Nanobody recognition of a pentatricopeptide repeat protein

The target is the pentatricopeptide repeat-containing protein At5g15300-like from Petrosaviidae, possibly a single domain of it. Its site is largely helical and mixes basic, polar and aliphatic side chains. The binder is a 118-residue nanobody, numbered sequentially along its chain. All structures and binding outcomes here are computed, not measured.

Target sequence: MIRKSRRKREHAEIWPWCRSLRALRQIHGLMVVRGFLSDPSTLRELIFCSAISIPFAMPYALQLFDQIPHPDLFIWNTVIRGAAHTATPLDAVSLFSRMELSGARPNKLTFPFLLRACTKLSSPFLGSQFHSKILKLG

Starting nanobody: EVQLVESGGGLVQPGGSLRLSCAASDYTFSDDVMGWYRQAPGKGREFVAAIPNADLTDYADSVKGRFTISRDNSKNTVYLQMNSLRAEDTAVYYCAANGGYGSLELYWGQGTQVTVSS

Structure prediction before any mutation:
């Protein structure tokens, strides 16, 4: 317990340095070589850096994402958010379909980025469907 | 595919030194993270050291201050300088690398035996 907490604390300060694709590759590789990928917070940070923080790194994020067997809700919402901000926002809708097929349940944080994607796609039909799903979360 | 070839293992007395090398073939790896693991008989592999780049290194607590990892990207080679060796350092030492571009996989060398014995 203490050794795991020390290892996690010693590396918690590396994430502010994840500001470019080169830094992301180095931090990612360190986490793999160090064996930290079993920690869910490490996967969340890698996905957030690549999908959100670093411009044009969404392909990197999807490559990481596709190797995660059971993504948690934070990871799902983060890749949907990232995809909604690319030049191909339909990818966010596709990711949501994958989320539902996997049995993961969306929450209140899943839909704002899907609605943003619908606006970019000029699709009031999809937007209406997502508004209905938001209401059912009640 | 990356092939990793370790060398420099051997028999050494307690307090002695060895330098391990790991050459990567078929591959320019200047951006890849390299590292060393070791496996004592009957035990699992354990982390020893990692080098994401020349200015950033990471070590297991049990080897800090005694082992130094370094790399020479012009030779596609990573090194492990092992000083003040102890019997507990006896193990097969493996080079490891992450292949980059979102990969969660480690690539492994064949290993080189280090034996610390009187």
């Amino acid at each position: 317990m203490i050794r795991k907490s020390r290892r996690k604390r010693e590396h918690a300060e590396i994430w502010p340095w994840c500001r470019s694709l080169r830094a992301l590759r180095q931090i990612h590789g360190l986490m793999v070589v160090r064996g930290f990928l079993s920690d869910p917070s490490t996967l969340r940070e890698l996905i957030f850096c690549s999908a959100i923080s670093i411009p044009f790194a969404m392909p990197y994020a999807l490559q990481l994402f596709d190797q995660i067997p059971h993504p948690d809700l934070f990871i799902w919402n983060t890749v949907i958010r990232g995809a909604a901000h690319t030049a191909t926002p339909l990818d966010a809708v596709s990711l949501f379909s994958r989320m539902e097929l996997s049995g993961a349940r969306p929450n209140k944080l899943t839909f704002p980025f899907l609605l943003r994607a619908c606006t970019k796609l000029s699709s009031p039909f999809l937007g209406s469907q997502f508004h209905s799903k938001i209401l059912k979360l009640g | 595919e990356v092939q990793l070839v370790e060398s420099g293992g051997g028999l050494v007395q307690p307090g002695g030194s060895l330098r391990l090398s790991c050459a990567a073939s078929d591959y320019t790896f200047s951006d890849d993270v390299m590292g060393w693991y070791r496996q004592a008989p009957g035990k699992g592999r354990e982390f020893v050291a990692a080098i994401p780049n020349a200015d950033l290194t990471d070590y297991a607590d049990s080897v800090k201050g005694r082992f130094t990892i370094s790399r020479d990207n012009s030779k596609n080679t990573v090194y492990l300088q092992m000083n003040s060796l102890r019997a507990e350092d006896t193990a097969v030492y493996y080079c490891a690398a992450n292949g980059g571009y979102g990969s969660l996989e480690l690539y492994w060398g064949q290993g080189t035996q280090v034996t610390v014995s009187s």

In the starting model, CDR1 lies along the target helix running from R22 to R34, CDR2 meets target H11, Q26 and R34, and CDR3 extends to target Q63 and Q67. Each candidate alters the template, the best nanobody so far, and is compared with it.

1. Y101F removes the hydroxyl from a CDR3 tyrosine that rests on target R25 and makes a backbone hydrogen bond to Q63. The predicted complex is about as tight as the template's, and the change is set aside. The phenylalanine lies against target P59 and Y60 instead, perhaps trading one set of contacts for another of similar worth.

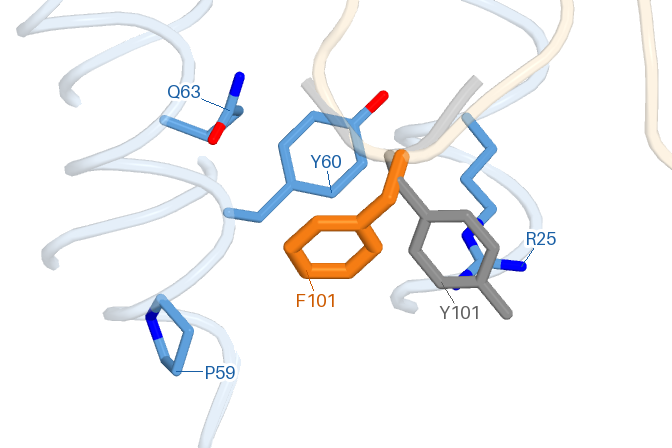
Y101F is shown with the old side chain gray, the new one orange, and target R25, P59, Y60 and Q63 blue. Only one of the repeated predictions is pictured each time, with dashes for its possible hydrogen bonds; the description keeps to bonds found in a majority of the models.

2. Y59F makes the same substitution in CDR2, where the tyrosine only grazes target R34. Think of it as neutral for predicted binding, leaving the template as it is. The new ring has no consistent contact with the target, so the hydroxyl probably contributes little here.

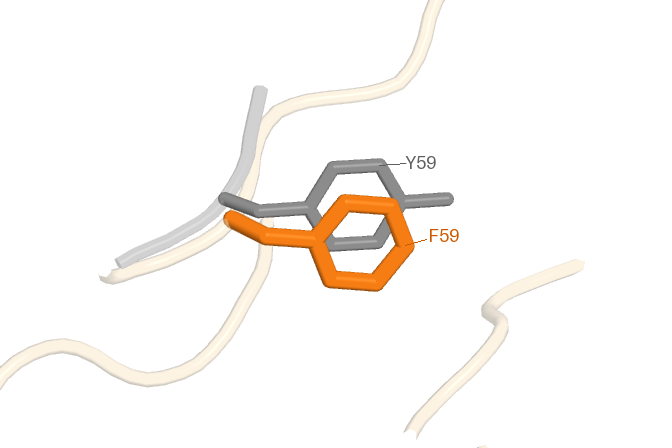
Y59F is shown with no target residue near enough to draw.

3. V33Y enlarges a CDR1 valine that sits against target Q26, G29, L30 and the target's own V33. Modelling suggests that it greatly loosens binding, and valine stays. The candidate cannot be placed reliably on the target. Because target G29 has no side chain, the helix can approach closely, which probably leaves too little room for a phenol ring.

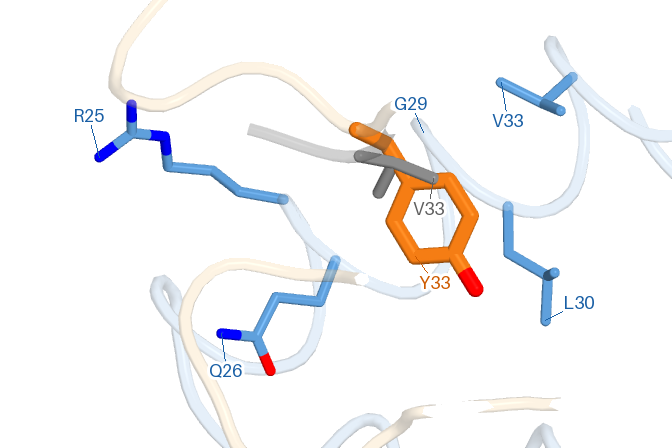
V33Y is shown with target R25, Q26, G29, L30 and V33.

4. L104P replaces a CDR3 leucine that contacts target L37, L64 and Q67 and makes a backbone hydrogen bond to Q67. Against the template, this candidate loses on predicted affinity and is dropped. Its bound arrangement is uncertain. Proline has a shorter reach, restricts the backbone and lacks an amide hydrogen, so both packing and hydrogen bonding may suffer.

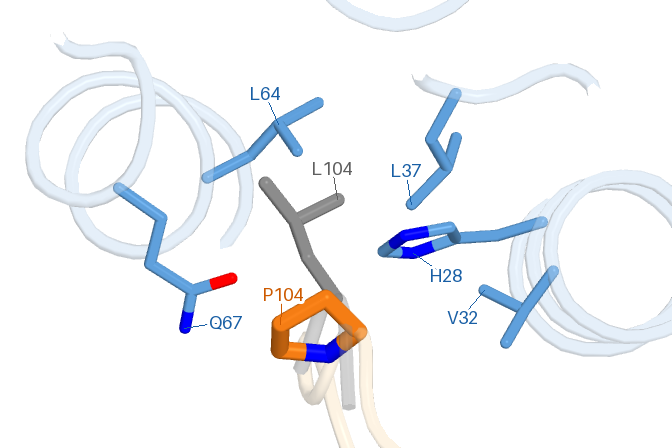
L104P is shown with target H28, V32, L37, L64 and Q67.

5. V33H puts histidine in place of the CDR1 valine facing target Q26, G29, L30 and V33. Built into the template, it is predicted to loosen binding and is not kept. No dependable bound structure emerges. The penalty is smaller than with tyrosine, but both results suggest that this spot suits a compact aliphatic group better than a ring bearing polar atoms.

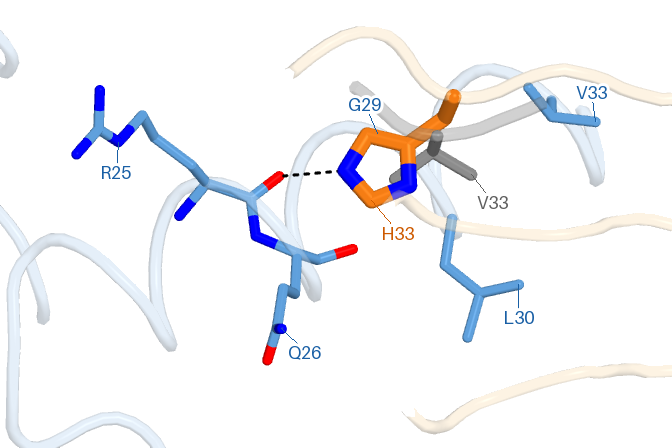
V33H is shown with target R25, Q26, G29, L30 and V33.

6. L106F alters a CDR3 leucine that lies against target V32 and V33. The complex is expected to be far looser than the template's, so leucine remains. The model offers no trustworthy contacts for the ring. A broad, rigid side chain may fit poorly against the two valines, even though it is hydrophobic.

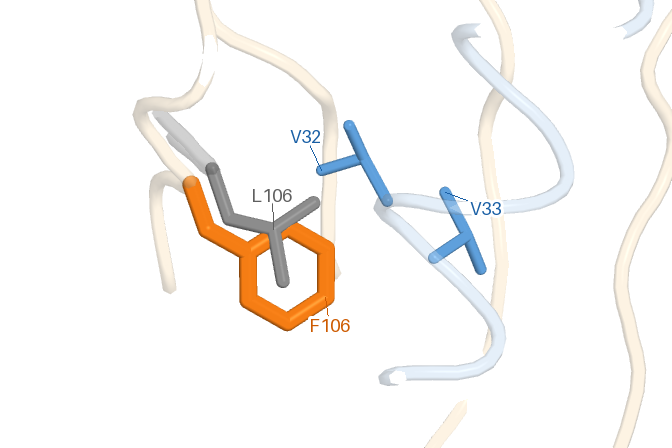
L106F is shown with target V32 and V33.

7. G35N adds a side chain to a CDR1 glycine in marginal contact with target V33. Think of it as a large downgrade to predicted binding, and glycine stays. The binding geometry is unresolved, but an amide here would plausibly crowd the nonpolar surroundings of target V33 and be buried without hydrogen-bond partners.

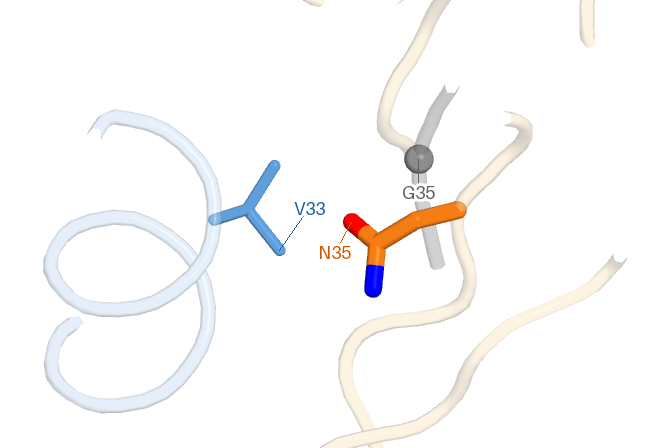
G35N is shown with target V33.

8. S103P replaces a CDR3 serine that makes a backbone hydrogen bond to target H28. Modelling suggests looser binding than with the template, and the change is discarded. There is no reliable placement to inspect. As at neighbouring position 104, proline may disturb the backbone shape through which the loop bonds to the target.

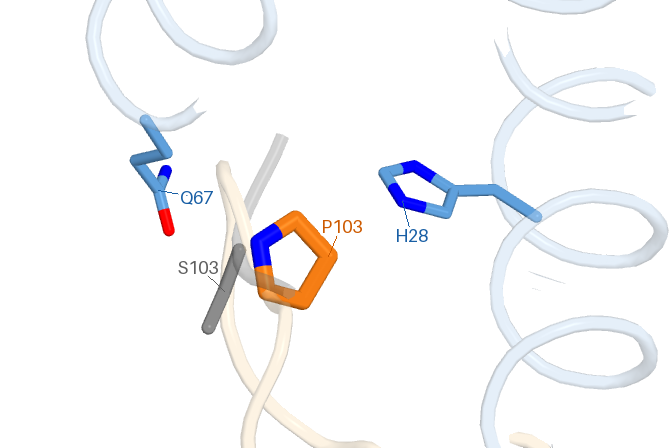
S103P is shown with target H28 and Q67.

9. D32K reverses the charge of a CDR1 aspartate that forms a salt bridge with target R25. This candidate wins on predicted affinity and becomes the template. The bridge is gone and the lysine merely brushes target Q26, but binder N53 gains a backbone hydrogen bond to Q26 and binder L56 meets target I14. The lysine's own contacts do not explain the gain, which may come from a shift in how CDR2 sits.

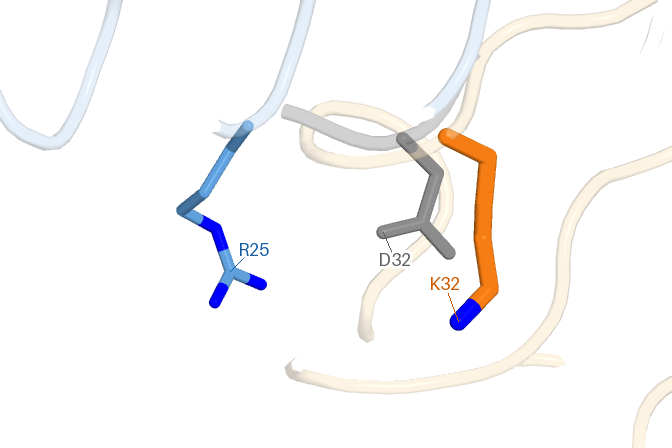
D32K is shown with target R25.

10. P52V exchanges a CDR2 proline that touches target Q26 for valine. Introduced into the D32K template, it roughly preserves predicted binding and is not adopted. Valine still touches Q26, while binder V33, N53 and A54 lose contacts with that residue. This suggests some latitude in how the nanobody surrounds the glutamine.

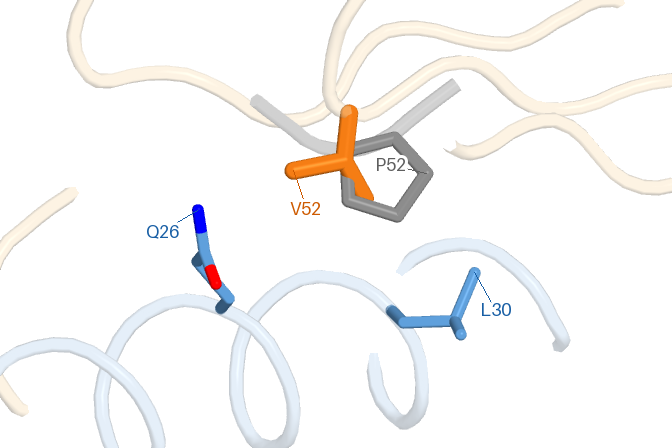
P52V is shown with target Q26 and L30.

11. A54L lengthens a CDR2 alanine that also lies against target Q26. The modelled complex is about as tight as the template's, so alanine stays. Leucine reaches target A23 as well as Q26, while like charges draw together elsewhere: binder D58 with target E10, and binder K64 with target R6. Repulsion may offset the extra packing, or that packing may simply be worth little.

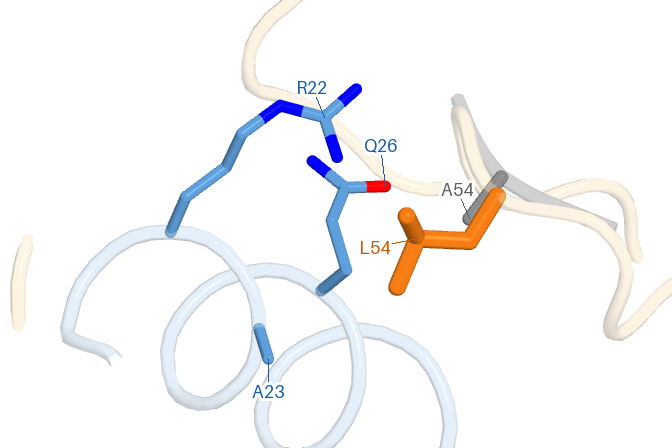
A54L is shown with target R22, A23 and Q26.

12. N53L replaces the CDR2 asparagine that makes a backbone hydrogen bond to target Q26. Think of it as a downgrade to predicted binding, and asparagine is retained. Leucine keeps the bond and leans on Q26, but binder V33 and A54 lose their contacts there. Similar losses are tolerated with P52V, so the cost may instead lie in putting a nonpolar group beside a polar glutamine.

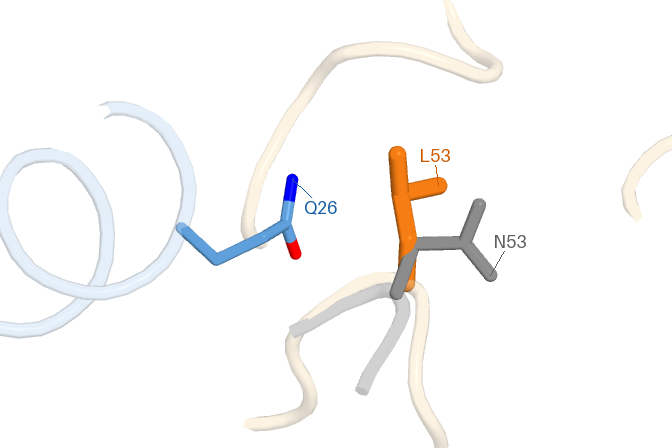
N53L is shown with target Q26.

13. Y101N shrinks the CDR3 tyrosine, which in this template contacts target R25, Y60 and Q63 and makes a backbone hydrogen bond to Q63. The modelled complex suggests essentially unchanged binding, and the template stands. Asparagine only skims those residues, binder D31 loses its salt bridge to target R25, and binder A54 leaves target Q26. These contacts appear dispensable in this setting.

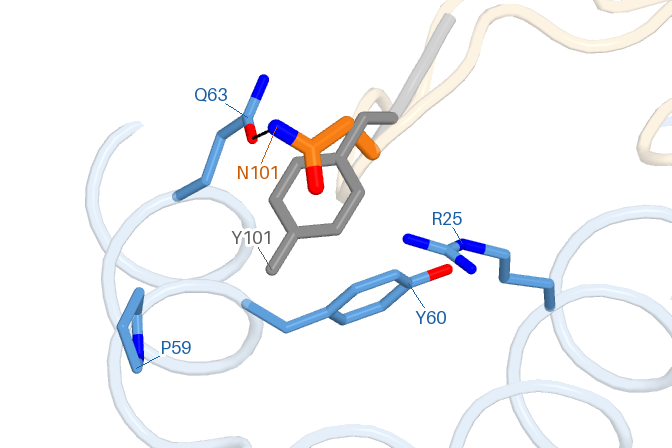
Y101N is shown with target R25, P59, Y60 and Q63.

14. G102A adds a methyl group to a CDR3 glycine that makes a backbone hydrogen bond to target Q67. The candidate wins on predicted affinity, making D32K+G102A the template. Alanine keeps the bond and settles against target Y60 and Q63, although binder A54 loses touch with target Q26. The methyl probably fills a small space and may also steady the loop.

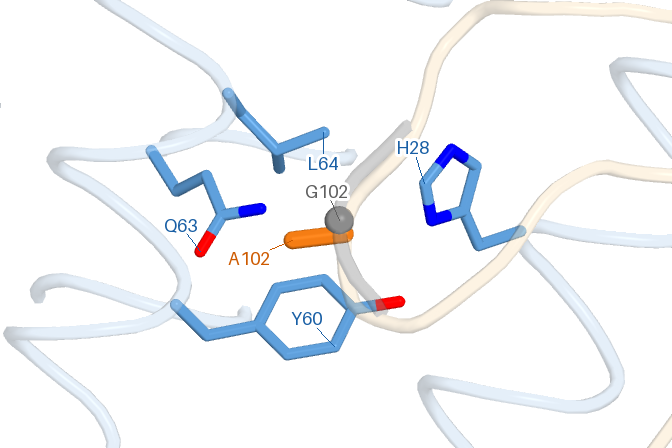
G102A is shown with target H28, Y60, Q63 and L64.

15. E105Q neutralizes a CDR3 glutamate that has only glancing contact with target V32. Placed in the template, it is predicted to leave binding about the same and is not carried forward. Glutamine is just as peripheral, suggesting that charge here matters little.

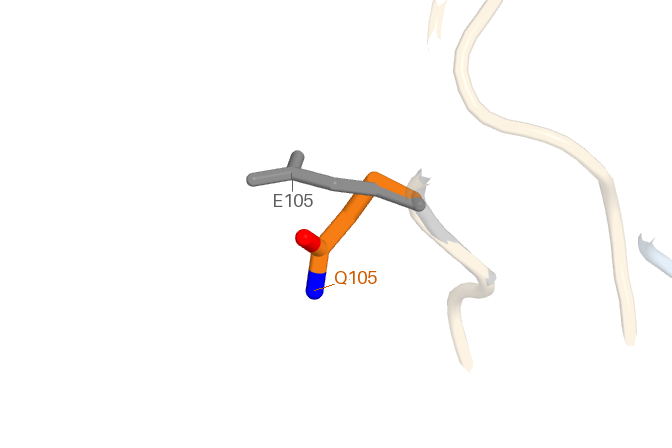
E105Q is shown with no target residue close enough to include.

16. L104F puts an aromatic ring where the CDR3 leucine meets target L37, L64 and Q67. The predicted complex is tighter, and D32K+G102A+L104F becomes the template. Phenylalanine retains those contacts and the backbone hydrogen bond to Q67, and also reaches target L43 and I68. This hydrophobic pocket apparently has depth that leucine leaves unused, in contrast to the surface facing binder L106.

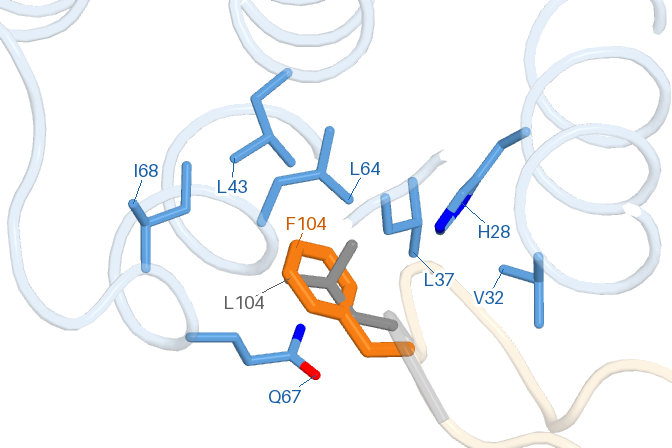
L104F is shown with target residues including L37, L43, L64, Q67 and I68.

17. D58N neutralizes a CDR2 aspartate that lies against target R34 in a salt bridge, hydrogen-bonds to target H11 and sits near the like-charged target E10. Think of it as neutral for predicted binding, so aspartate remains. Asparagine touches and hydrogen-bonds to R34 but gives up H11, while binder Y101 regains contact with target R25. Relief of repulsion from E10 may balance the lost attractions.

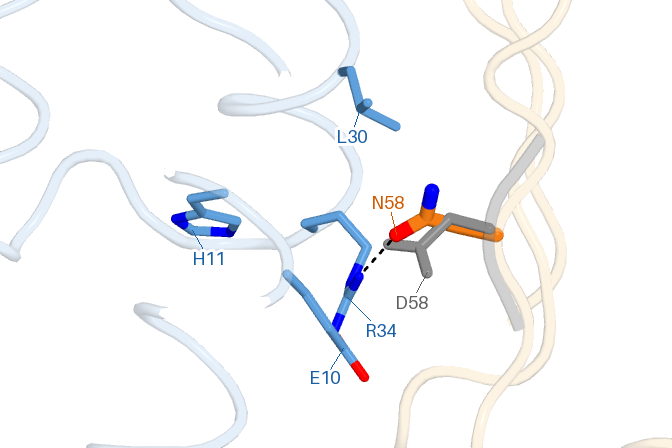
D58N is shown with target E10, H11, L30 and R34.

18. Y101F removes the tyrosine hydroxyl again, now where the residue rests on target Y60 and Q63 with a backbone hydrogen bond to Q63. The modelled complex suggests looser binding, and tyrosine stays. Phenylalanine keeps the same local contacts, but binder P52 parts from target Q26 and binder L56 from target I14. The local contacts do not explain the loss. Since the same change is neutral in the starting nanobody, its effect seems to depend on the surrounding sequence.

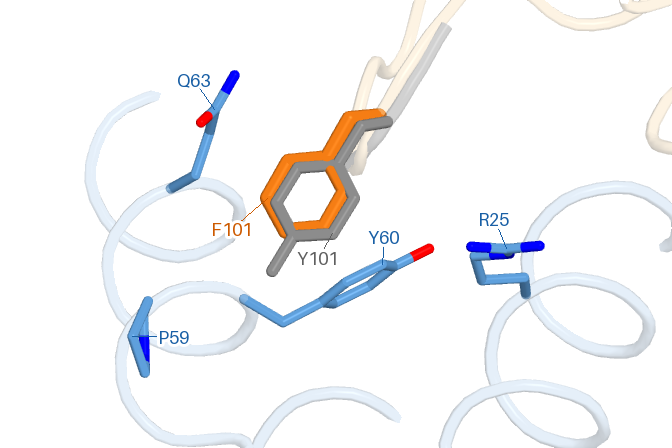
Y101F is shown with target R25, P59, Y60 and Q63.

The best design overall carries D32K+G102A+L104F. It is predicted to bind far better than the starting nanobody, and its interface is modelled with confidence.

Final nanobody: EVQLVESGGGLVQPGGSLRLSCAASDYTFSDKVMGWYRQAPGKGREFVAAIPNADLTDYADSVKGRFTISRDNSKNTVYLQMNSLRAEDTAVYYCAANGGYASFELYWGQGTQVTVSS

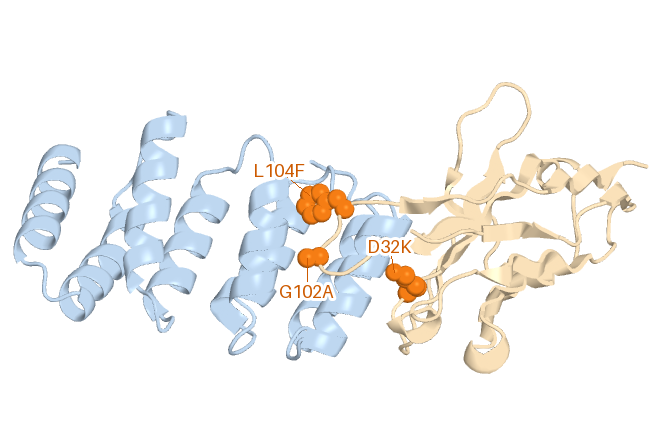
The whole final complex is shown with the target pale blue, the binder pale orange, and the side chains changed by D32K+G102A+L104F as orange spheres.

The predictions favor a close fit over target G29, V32 and V33, supplied by a compact valine at binder position 33, glycine at 35 and leucine at 106. Added bulk is favored elsewhere in CDR3: a methyl at 102 against target Y60 and Q63, and a phenyl ring at 104 among target L37, L43, L64 and I68. Backbone hydrogen bonds from binder residues 101 to 104 tie this loop to target H28, Q63 and Q67.

Around that core, binder D31, D58, D61 and K64 form modelled salt bridges with target R25, R34, R6 and E10, respectively. Not every bridge is needed, since binder position 58 tolerates an amide and lysine is favored over a bridging aspartate at 32. The predictions also favor keeping binder N53 and, in the final setting, Y101. They weigh against rings at binder positions 33 and 106, asparagine at 35, and proline at 103 or 104.